# Side-chain substitutions in a minibinder against a Paracoccus tegillarcae SH3 domain-containing protein

The binder covers a patch of the SH3 domain-containing protein of Paracoccus tegillarcae where largely hydrophobic strand residues are bordered by loops bearing charged and polar groups. All structures and binding outcomes described here come from computation, not measurement.

Target sequence, possibly one domain of the protein: MRRAHVSALLALTIATGCAAGSGAVVKGAGSDDLLKLRGGPGLDQEIIIGLPDGARLTRQNCVTNNGKVWCWVFLTEKPSVSGYVSADYLAHR

Starting binder, 88 residues: QKEEIVKGAFKSLKKAVKKYKKKKLSKKELWKYLYPFRLFLEDVIEDKEARKVAIKELEKMIKEFKKKGIDKEILSVLKFSLRRHKKA

The predicted pose of the binder on its target:
């Protein structure tokens, strides 16, 4: 069940749009806390979930709010889980 | 049975939160537990009957956790999930 769910959808998507959907991985700052996925670009925005280090994301548009960069992302393996994260904690690839 | 699977996931989260309140689980460990729970709830949305059970369980858990003074950030996850399930 989970095997087919995870594998098939993402393989098809990769073939079509490498520049629009940058691969990113969560990289925590000293492993004290998880990176918060939020409903909007700011620390005052509701928290959707905490993302563990190593979570694979597809990064889309970014905005600057009060000097901080926030990017809209979705979980590469479950795209319905989406929202804003601080760009400070994203590594490419 | 779908009802039992959904209720089981909520029971498991309730146990993790109880350990957290007793300082037998760190905040970071609780957040790591919440991650697969939130992913499970995304699967639940697709099944109408399972979604109905999850809405009831979320409402009950949010009410209970508010009384216990559970962190606003943890409540935010549950409240977001409830809104998402109701819109489906």
């Amino acid at each position: 069940m989970r095997r087919a769910h995870v594998s098939a959808l993402l393989a098809l998507t990769i073939a079509t749009g490498c520049a629009a959907g940058s691969g990113a991985v969560v990289k925590g700052a000293g492993s004290d806390d998880l990176l918060k996925l939020r409903g909007g670009p700011g620390l005052d925005q509701e928290i959707i979930i905490g993302l563990p280090d190593g979570a694979r994301l597809t990064r889309q548009n970014c905005v600057t709010n009060n000097g901080k960069v926030w990017c809209w992302v979705f979980l590469t393996e479950k795209p319905s889980v989406s929202g804003y994260v601080s760009a400070d904690y994203l590594a490419h690839r | 049975q779908k009802e039992e699977i959904v209720k089981g996931a909520f029971k498991s989260l309730k146990k993790a939160v109880k350990k957290y309140k007793k300082k037998k689980l760190s905040k970071k460990e609780l957040w790591k537990y919440l991650y697969p729970f939130r992913l499970f709830l995304e699967d639940v949305i697709e099944d109408k009957e399972a979604r109905k059970v999850a809405i009831k369980e979320l409402e009950k858990m949010i009410k209970e956790f508010k009384k216990k003074g559970i962190d606003k950030e943890i409540l935010s996850v549950l409240k977001f999930s409830l809104r998402r399930h109701k819109k489906a």

Helices 2 and 4 of the binder meet the target's I48-I49-G50-L51 strand segment and the adjoining I47. Helix 2 also reaches the target loops spanning S31 to L34 and K78 to V81. Each mutant is made from, and compared with, the best design so far, called the template. Substitutions always refer to the binder.

## 1. Y35->F

Predicted binding of the target after Y35->F remains comparable. In helix 2, either ring rests against target L51, P52 and L75, which suggests that this nonpolar patch has little use for the tyrosine hydroxyl. The starting design remains the template.

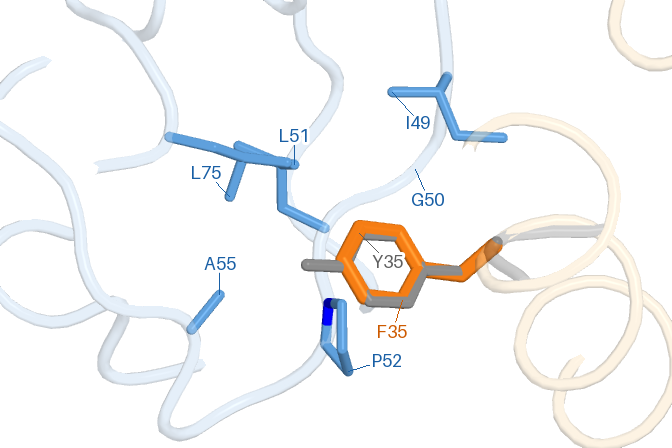
Y35->F near target L51, P52 and L75, with the old side chain gray, the new one orange and target residues blue, as in all close-ups. Here and below, any dashes link polar atoms that lie close in one sampled model; only those that persist from model to model count as bonds in the text.

## 2. E73->M and R84->L

Following E73->M and R84->L, the binder is predicted to bind much more weakly. In helix 4 of the template, E73 lies against target I47, while R84 only grazes target S80. The mutant cannot be placed reliably, so its contacts are unknown. Both substitutions trade a charge for a hydrophobic group, and this pair cannot separate their effects. Neither is kept.

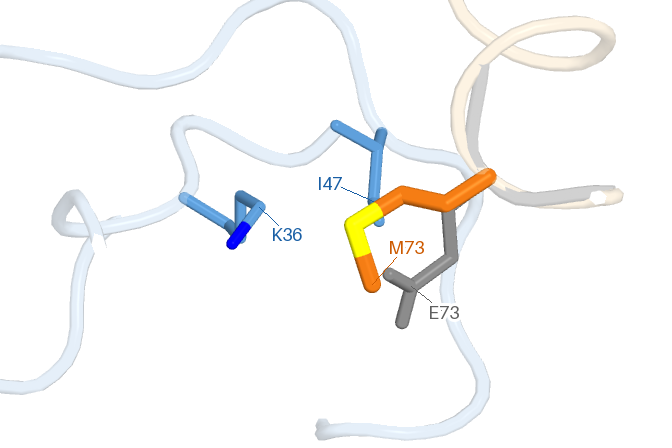
E73->M near target K36 and I47, with the mutant laid onto the template's pose.

## 3. E73->M

E73->M alone: probable large impairment of binding. Again no dependable binding mode emerges, so this substitution is damaging even with R84 intact. Methionine could in principle cover target I47 as the glutamate does, but it offers no negative charge to the nearby target K36, a possible reason for the loss. The template keeps E73.

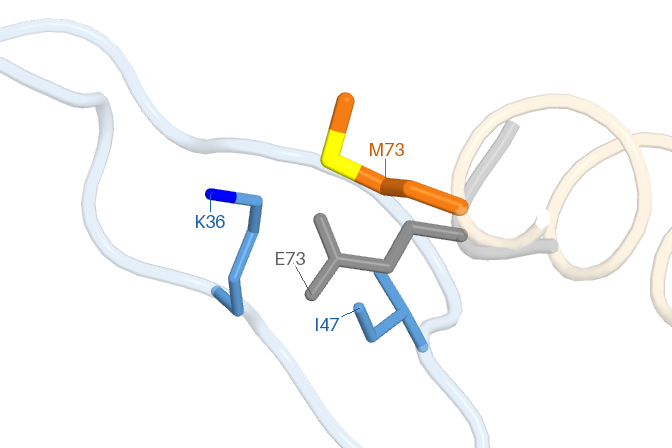
E73->M beside target K36 and I47, with the single mutant superimposed on the template's pose.

## 4. W31->R

Modelled binding after W31->R deteriorates sharply. The tryptophan, in helix 2, spreads across target L34, K36, I47 and G50, whereas the arginine mutant has no well-defined placement. A positive charge probably suits this largely nonpolar site poorly, especially next to the target's lysine. The substitution is discarded.

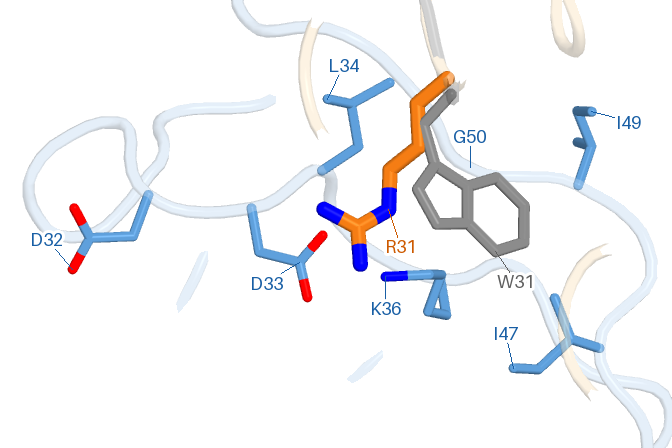
W31->R near target L34, K36, I47 and G50, with the mutant laid onto the template's pose.

## 5. E42->N

Following E42->N, the binder is expected to bind far more weakly. E42 in helix 2 lies along target K78 and V81 and hydrogen-bonds to target S80. The mutant's position on the target is uncertain. Asparagine is shorter and neutral, so it may both fall short of the serine and lose a favorable charge near the lysine. E42 stays.

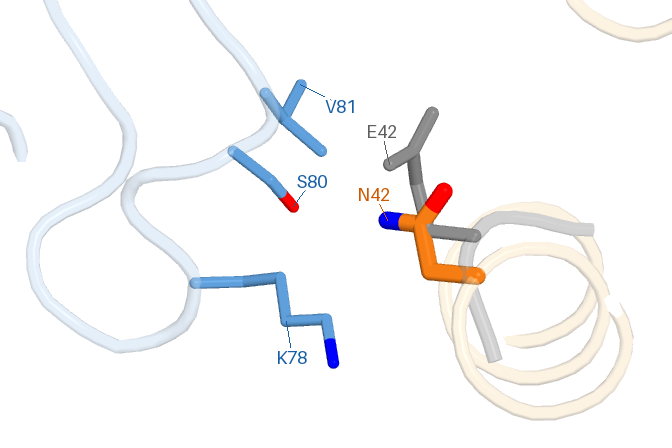
E42->N beside target K78, S80 and V81.

## 6. S76->F and V77->Y

S76->F with V77->Y: probable large impairment. In helix 4, S76 hydrogen-bonds to the backbone of target I47, and V77 touches target I49. No trustworthy complex is obtained for the mutant. Phenylalanine cannot make the serine's hydrogen bond, and two aromatic rings may crowd a close approach to the strand, although either substitution could be responsible. The template is unchanged.

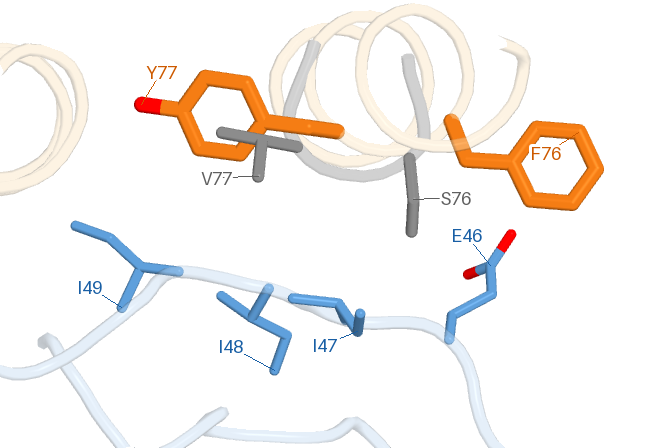
S76->F and V77->Y beside target E46, I47, I48 and I49.

## 7. L34->I

Predicted binding after L34->I deteriorates. This helix 2 position makes only marginal contact with target I49, before and after. The differences appear elsewhere: binder E73 gains a salt bridge to target K36, but binder W31, K32 and Y35 lose contact with target I47, L34 and L51, respectively. The beta-branched isoleucine may shift how helix 2 sits. Leucine is retained.

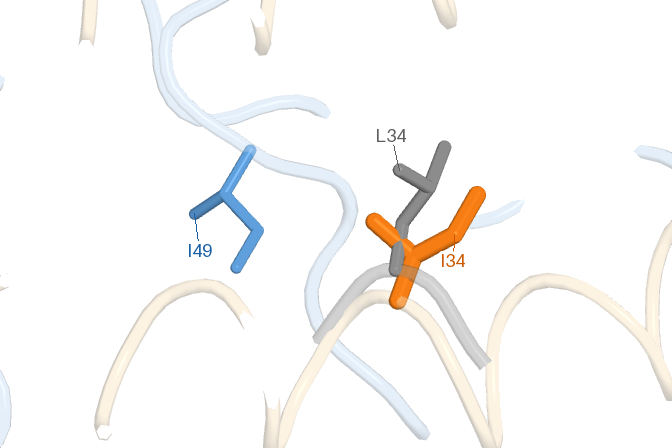
L34->I in the binder, next to target I49.

## 8. E73->Q, S76->D and V77->N

Following E73->Q, S76->D and V77->N, computed binding is much weaker. The original helix 4 residues engage target I47, its backbone and I49, and the mutant lacks a reliable binding mode. Glutamine removes a negative charge, aspartate adds one beside the target backbone, and asparagine brings a polar group to I49. Any of these could be costly, and none is carried forward.

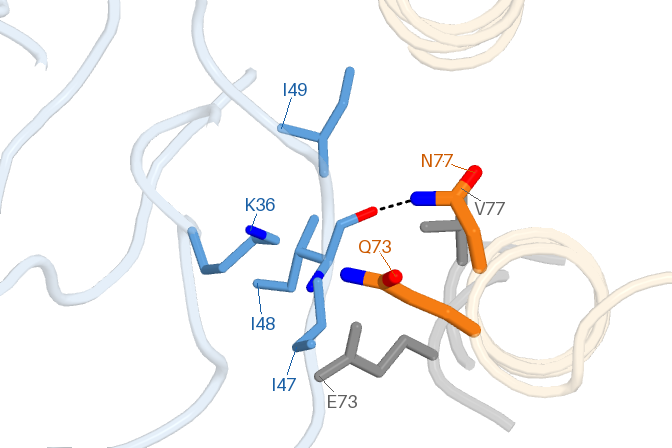
E73->Q and V77->N near target K36, I47, I48 and I49.

## 9. L34->F and F80->D

L34->F with F80->D: probable large impairment. Binder L34 in helix 2 just brushes target I49, while F80 in helix 4 covers target I48. The mutant cannot be positioned with confidence. Aspartate would replace a ring with a negative charge near target I48 and the acidic E46, and the larger residue at 34 might disturb helix 2. Their effects are not separated, and both are dropped.

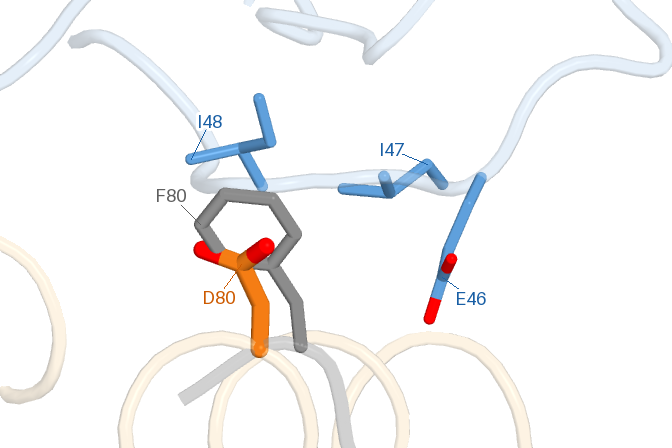
F80->D beside target E46, I47 and I48.

## 10. R84->Y

Modelled binding after R84->Y deteriorates severely. Arginine and tyrosine alike only skim target S80 from helix 4, so the contacts do not explain the result. The template keeps R84.

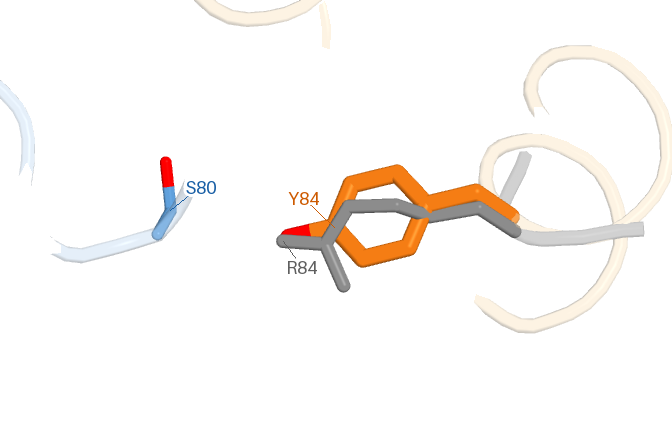
R84->Y next to target S80.

## 11. K28->F

Following K28->F, the binder is predicted to bind more strongly. The lysine in helix 2 lies against target S31, D32 and L34. Phenylalanine preserves these contacts and extends them to target D33. Although the loop is acidic, a broad ring seems to cover it, including its leucine, better than a flexible charged chain does. This mutant becomes the template.

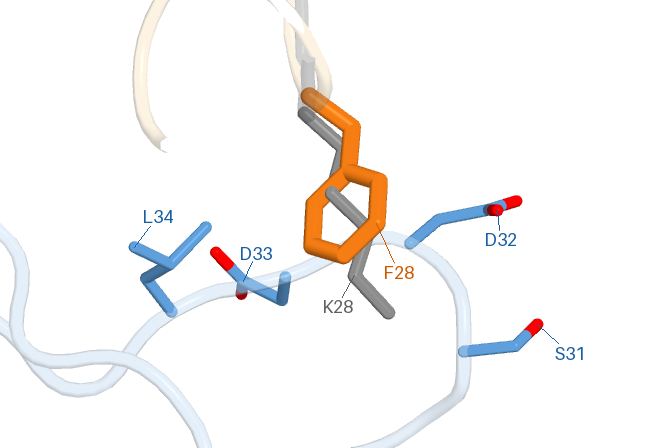
K28->F against target S31, D32, D33 and L34.

## 12. Y35->F, F80->H and K87->N

Y35->F, F80->H and K87->N together: probable improvement. F35 keeps the tyrosine's contacts with target L51, P52 and L75, and H80 takes over the contact with target I48. Position 87, in helix 4, has no persistent target contact in either form. These unchanged contacts do not account for the gain. Y35->F was about neutral alone, which hints at a role for the other substitutions without isolating either. All three enter the template.

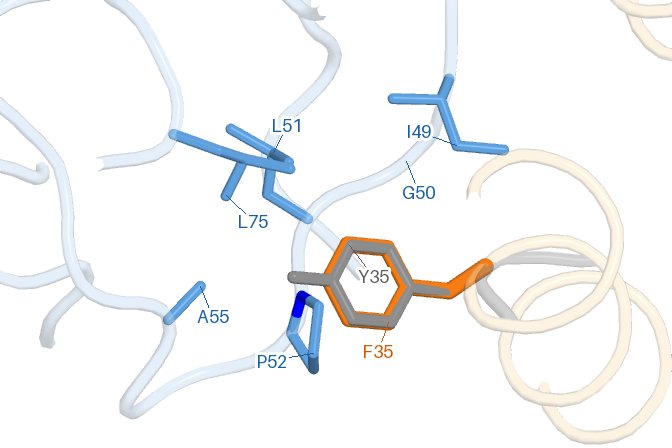
Y35->F beside target I49, G50, L51, P52, A55 and L75.

## 13. W31->E, F35->G and R38->K

Predicted binding after W31->E, F35->G and R38->K deteriorates greatly. These helix 2 residues span the site, with W31 over target L34, K36, I47 and G50, F35 over target L51, P52 and L75, and R38 against target I49. No convincing complex is found for the mutant. Losing both rings probably strips away much nonpolar contact, and glycine can destabilize a helix, but the individual costs are unknown. The template stands.

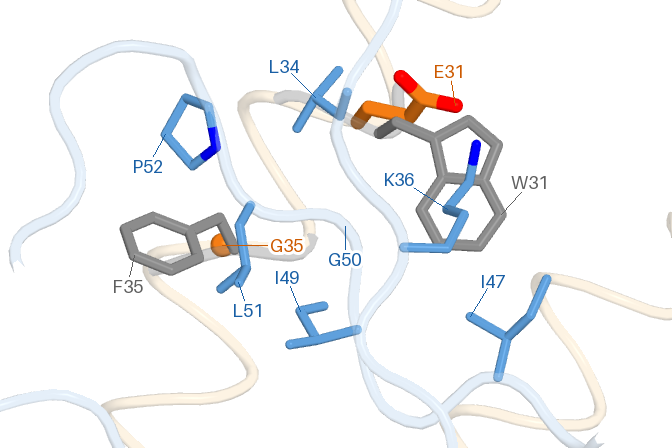
W31->E and F35->G near target L34, K36, I47 and I49 to P52, with the mutant laid onto the template's pose.

## 14. F35->M and E73->A

Following F35->M and E73->A, the binder is expected to bind much more weakly, and its placement is unresolved. Methionine replaces the ring on target L51, P52 and L75, while alanine removes the acidic chain lying against target I47. The result fits the earlier losses on replacing E73, so it does not show whether methionine alone is tolerated at 35. Neither substitution is kept.

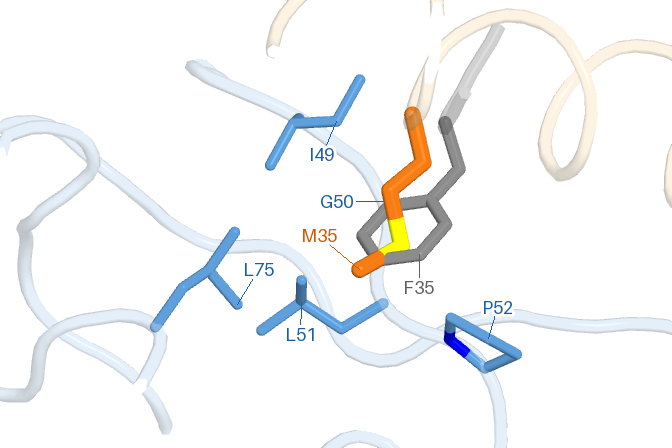
F35->M beside target I49, G50, L51, P52 and L75.

## 15. F28->R

F28->R: probable impairment. Arginine still touches target S31 and D32 and adds a hydrogen bond to the S31 backbone, but gives up the ring's contacts with target D33 and L34. Binder H80 also gains contact with target E46. The new interactions apparently do not make up for the reduced coverage of the loop, and F28 stays.

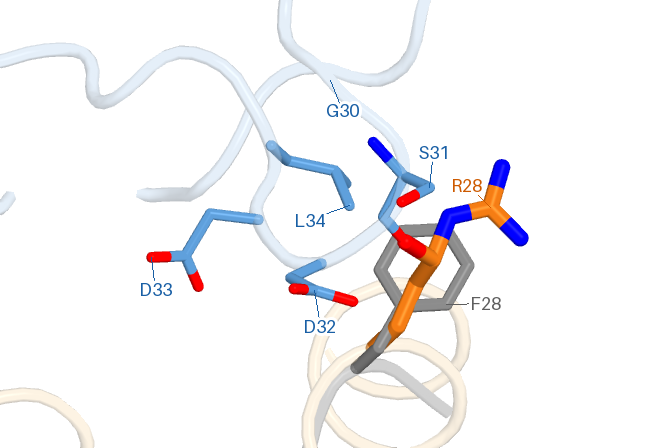
F28->R against the target segment from G30 to L34.

## 16. W31->M and L39->I

Computed binding after W31->M and L39->I improves. Methionine only lightly touches target L34, K36 and G50, and no longer reaches target I47. I39, also in helix 2, lies against target K78 as leucine did. Elsewhere, binder E73 gains a salt bridge to target K36, and binder K32 loses contact with target L34.

The slimmer, uncharged methionine may leave room for that salt bridge. However, the bridge also appeared in the less favorable L34->I mutant, and neither substitution is tested alone. Both pass into the template.

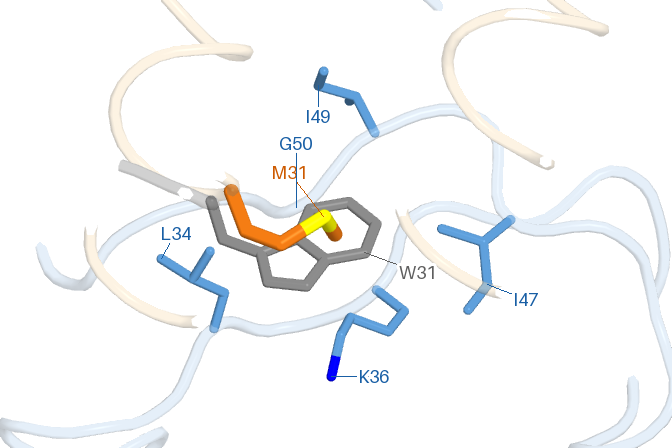
W31->M near target L34, K36, I47, I49 and G50.

## 17. F28->K

Following F28->K, the binder is predicted to bind far more weakly. The restored lysine touches target D32, hydrogen-bonds to its backbone and forms a salt bridge with target D33, but loses the ring's contacts with target S31 and L34. Binder K32 picks up a hydrogen bond to the target S31 backbone and a contact with target L34. As with arginine, exposed polar interactions seem a poor exchange for aromatic coverage. F28 is retained.

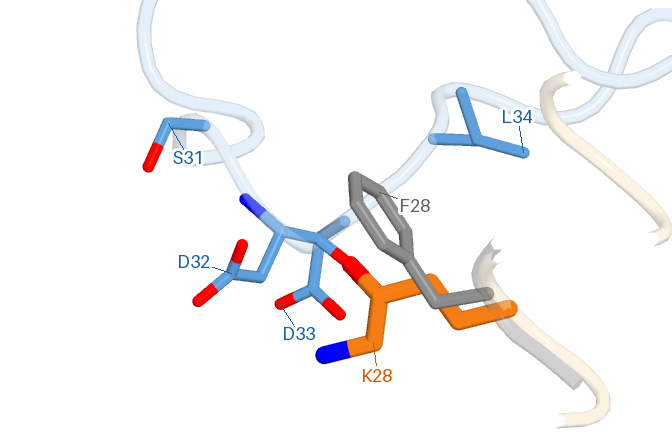
F28->K beside target S31, D32, D33 and L34.

## The final design and what the target favors

The best design overall is mutant 16, which carries K28->F, W31->M, Y35->F, L39->I, F80->H and K87->N. It is predicted to bind far better than the starting design, with a confidently modelled interface.

Final binder: QKEEIVKGAFKSLKKAVKKYKKKKLSKFELMKYLFPFRIFLEDVIEDKEARKVAIKELEKMIKEFKKKGIDKEILSVLKHSLRRHKNA

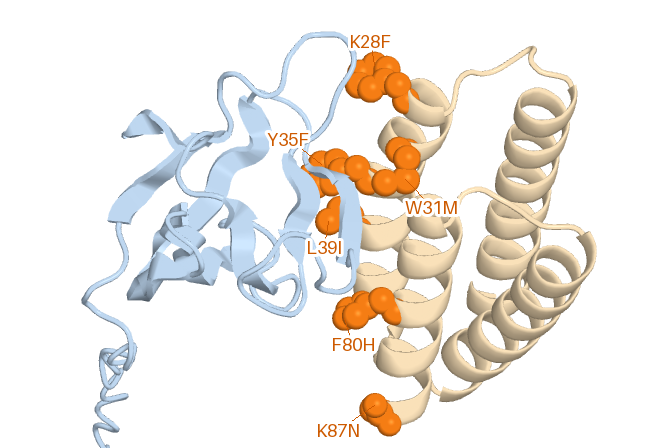
The final complex, with the target pale blue, the binder pale orange and side chains that differ from the start as orange spheres.

The predictions favor phenylalanine at binder position 28, across the target's S31 to L34 loop, over lysine or arginine, despite the loop's aspartates. At 35, either phenylalanine or tyrosine suits target L51, P52 and L75. The final F35 also reaches target I49, alongside binder R38 and V77. Position 31 appears to prefer an uncharged, hydrophobic side chain, though it need not be aromatic. Leucine or isoleucine at 39 meets target K78, and phenylalanine or histidine at 80 covers target I48.

Around these contacts, the predictions favor keeping glutamate at 42, which hydrogen-bonds to target S80, and at 73, which pairs with target K36 and touches I47. Binder S76 hydrogen-bonds to the target I47 backbone, although it and V77 are only varied in combination. The salt bridges from binder D43 to target K78 and from binder R83 to target E46 persist but are untested.

The changes to avoid, on these predictions, are a positive charge at 28 or 31 and loss of the glutamate at 42 or 73. Mutants with bulky or more polar pairs at 76 and 77, or with aspartate at 80, also fare badly, though each carries several substitutions. Binder L34 and R84 are best left in place, since replacing either weakens predicted binding despite their slight contact with the target.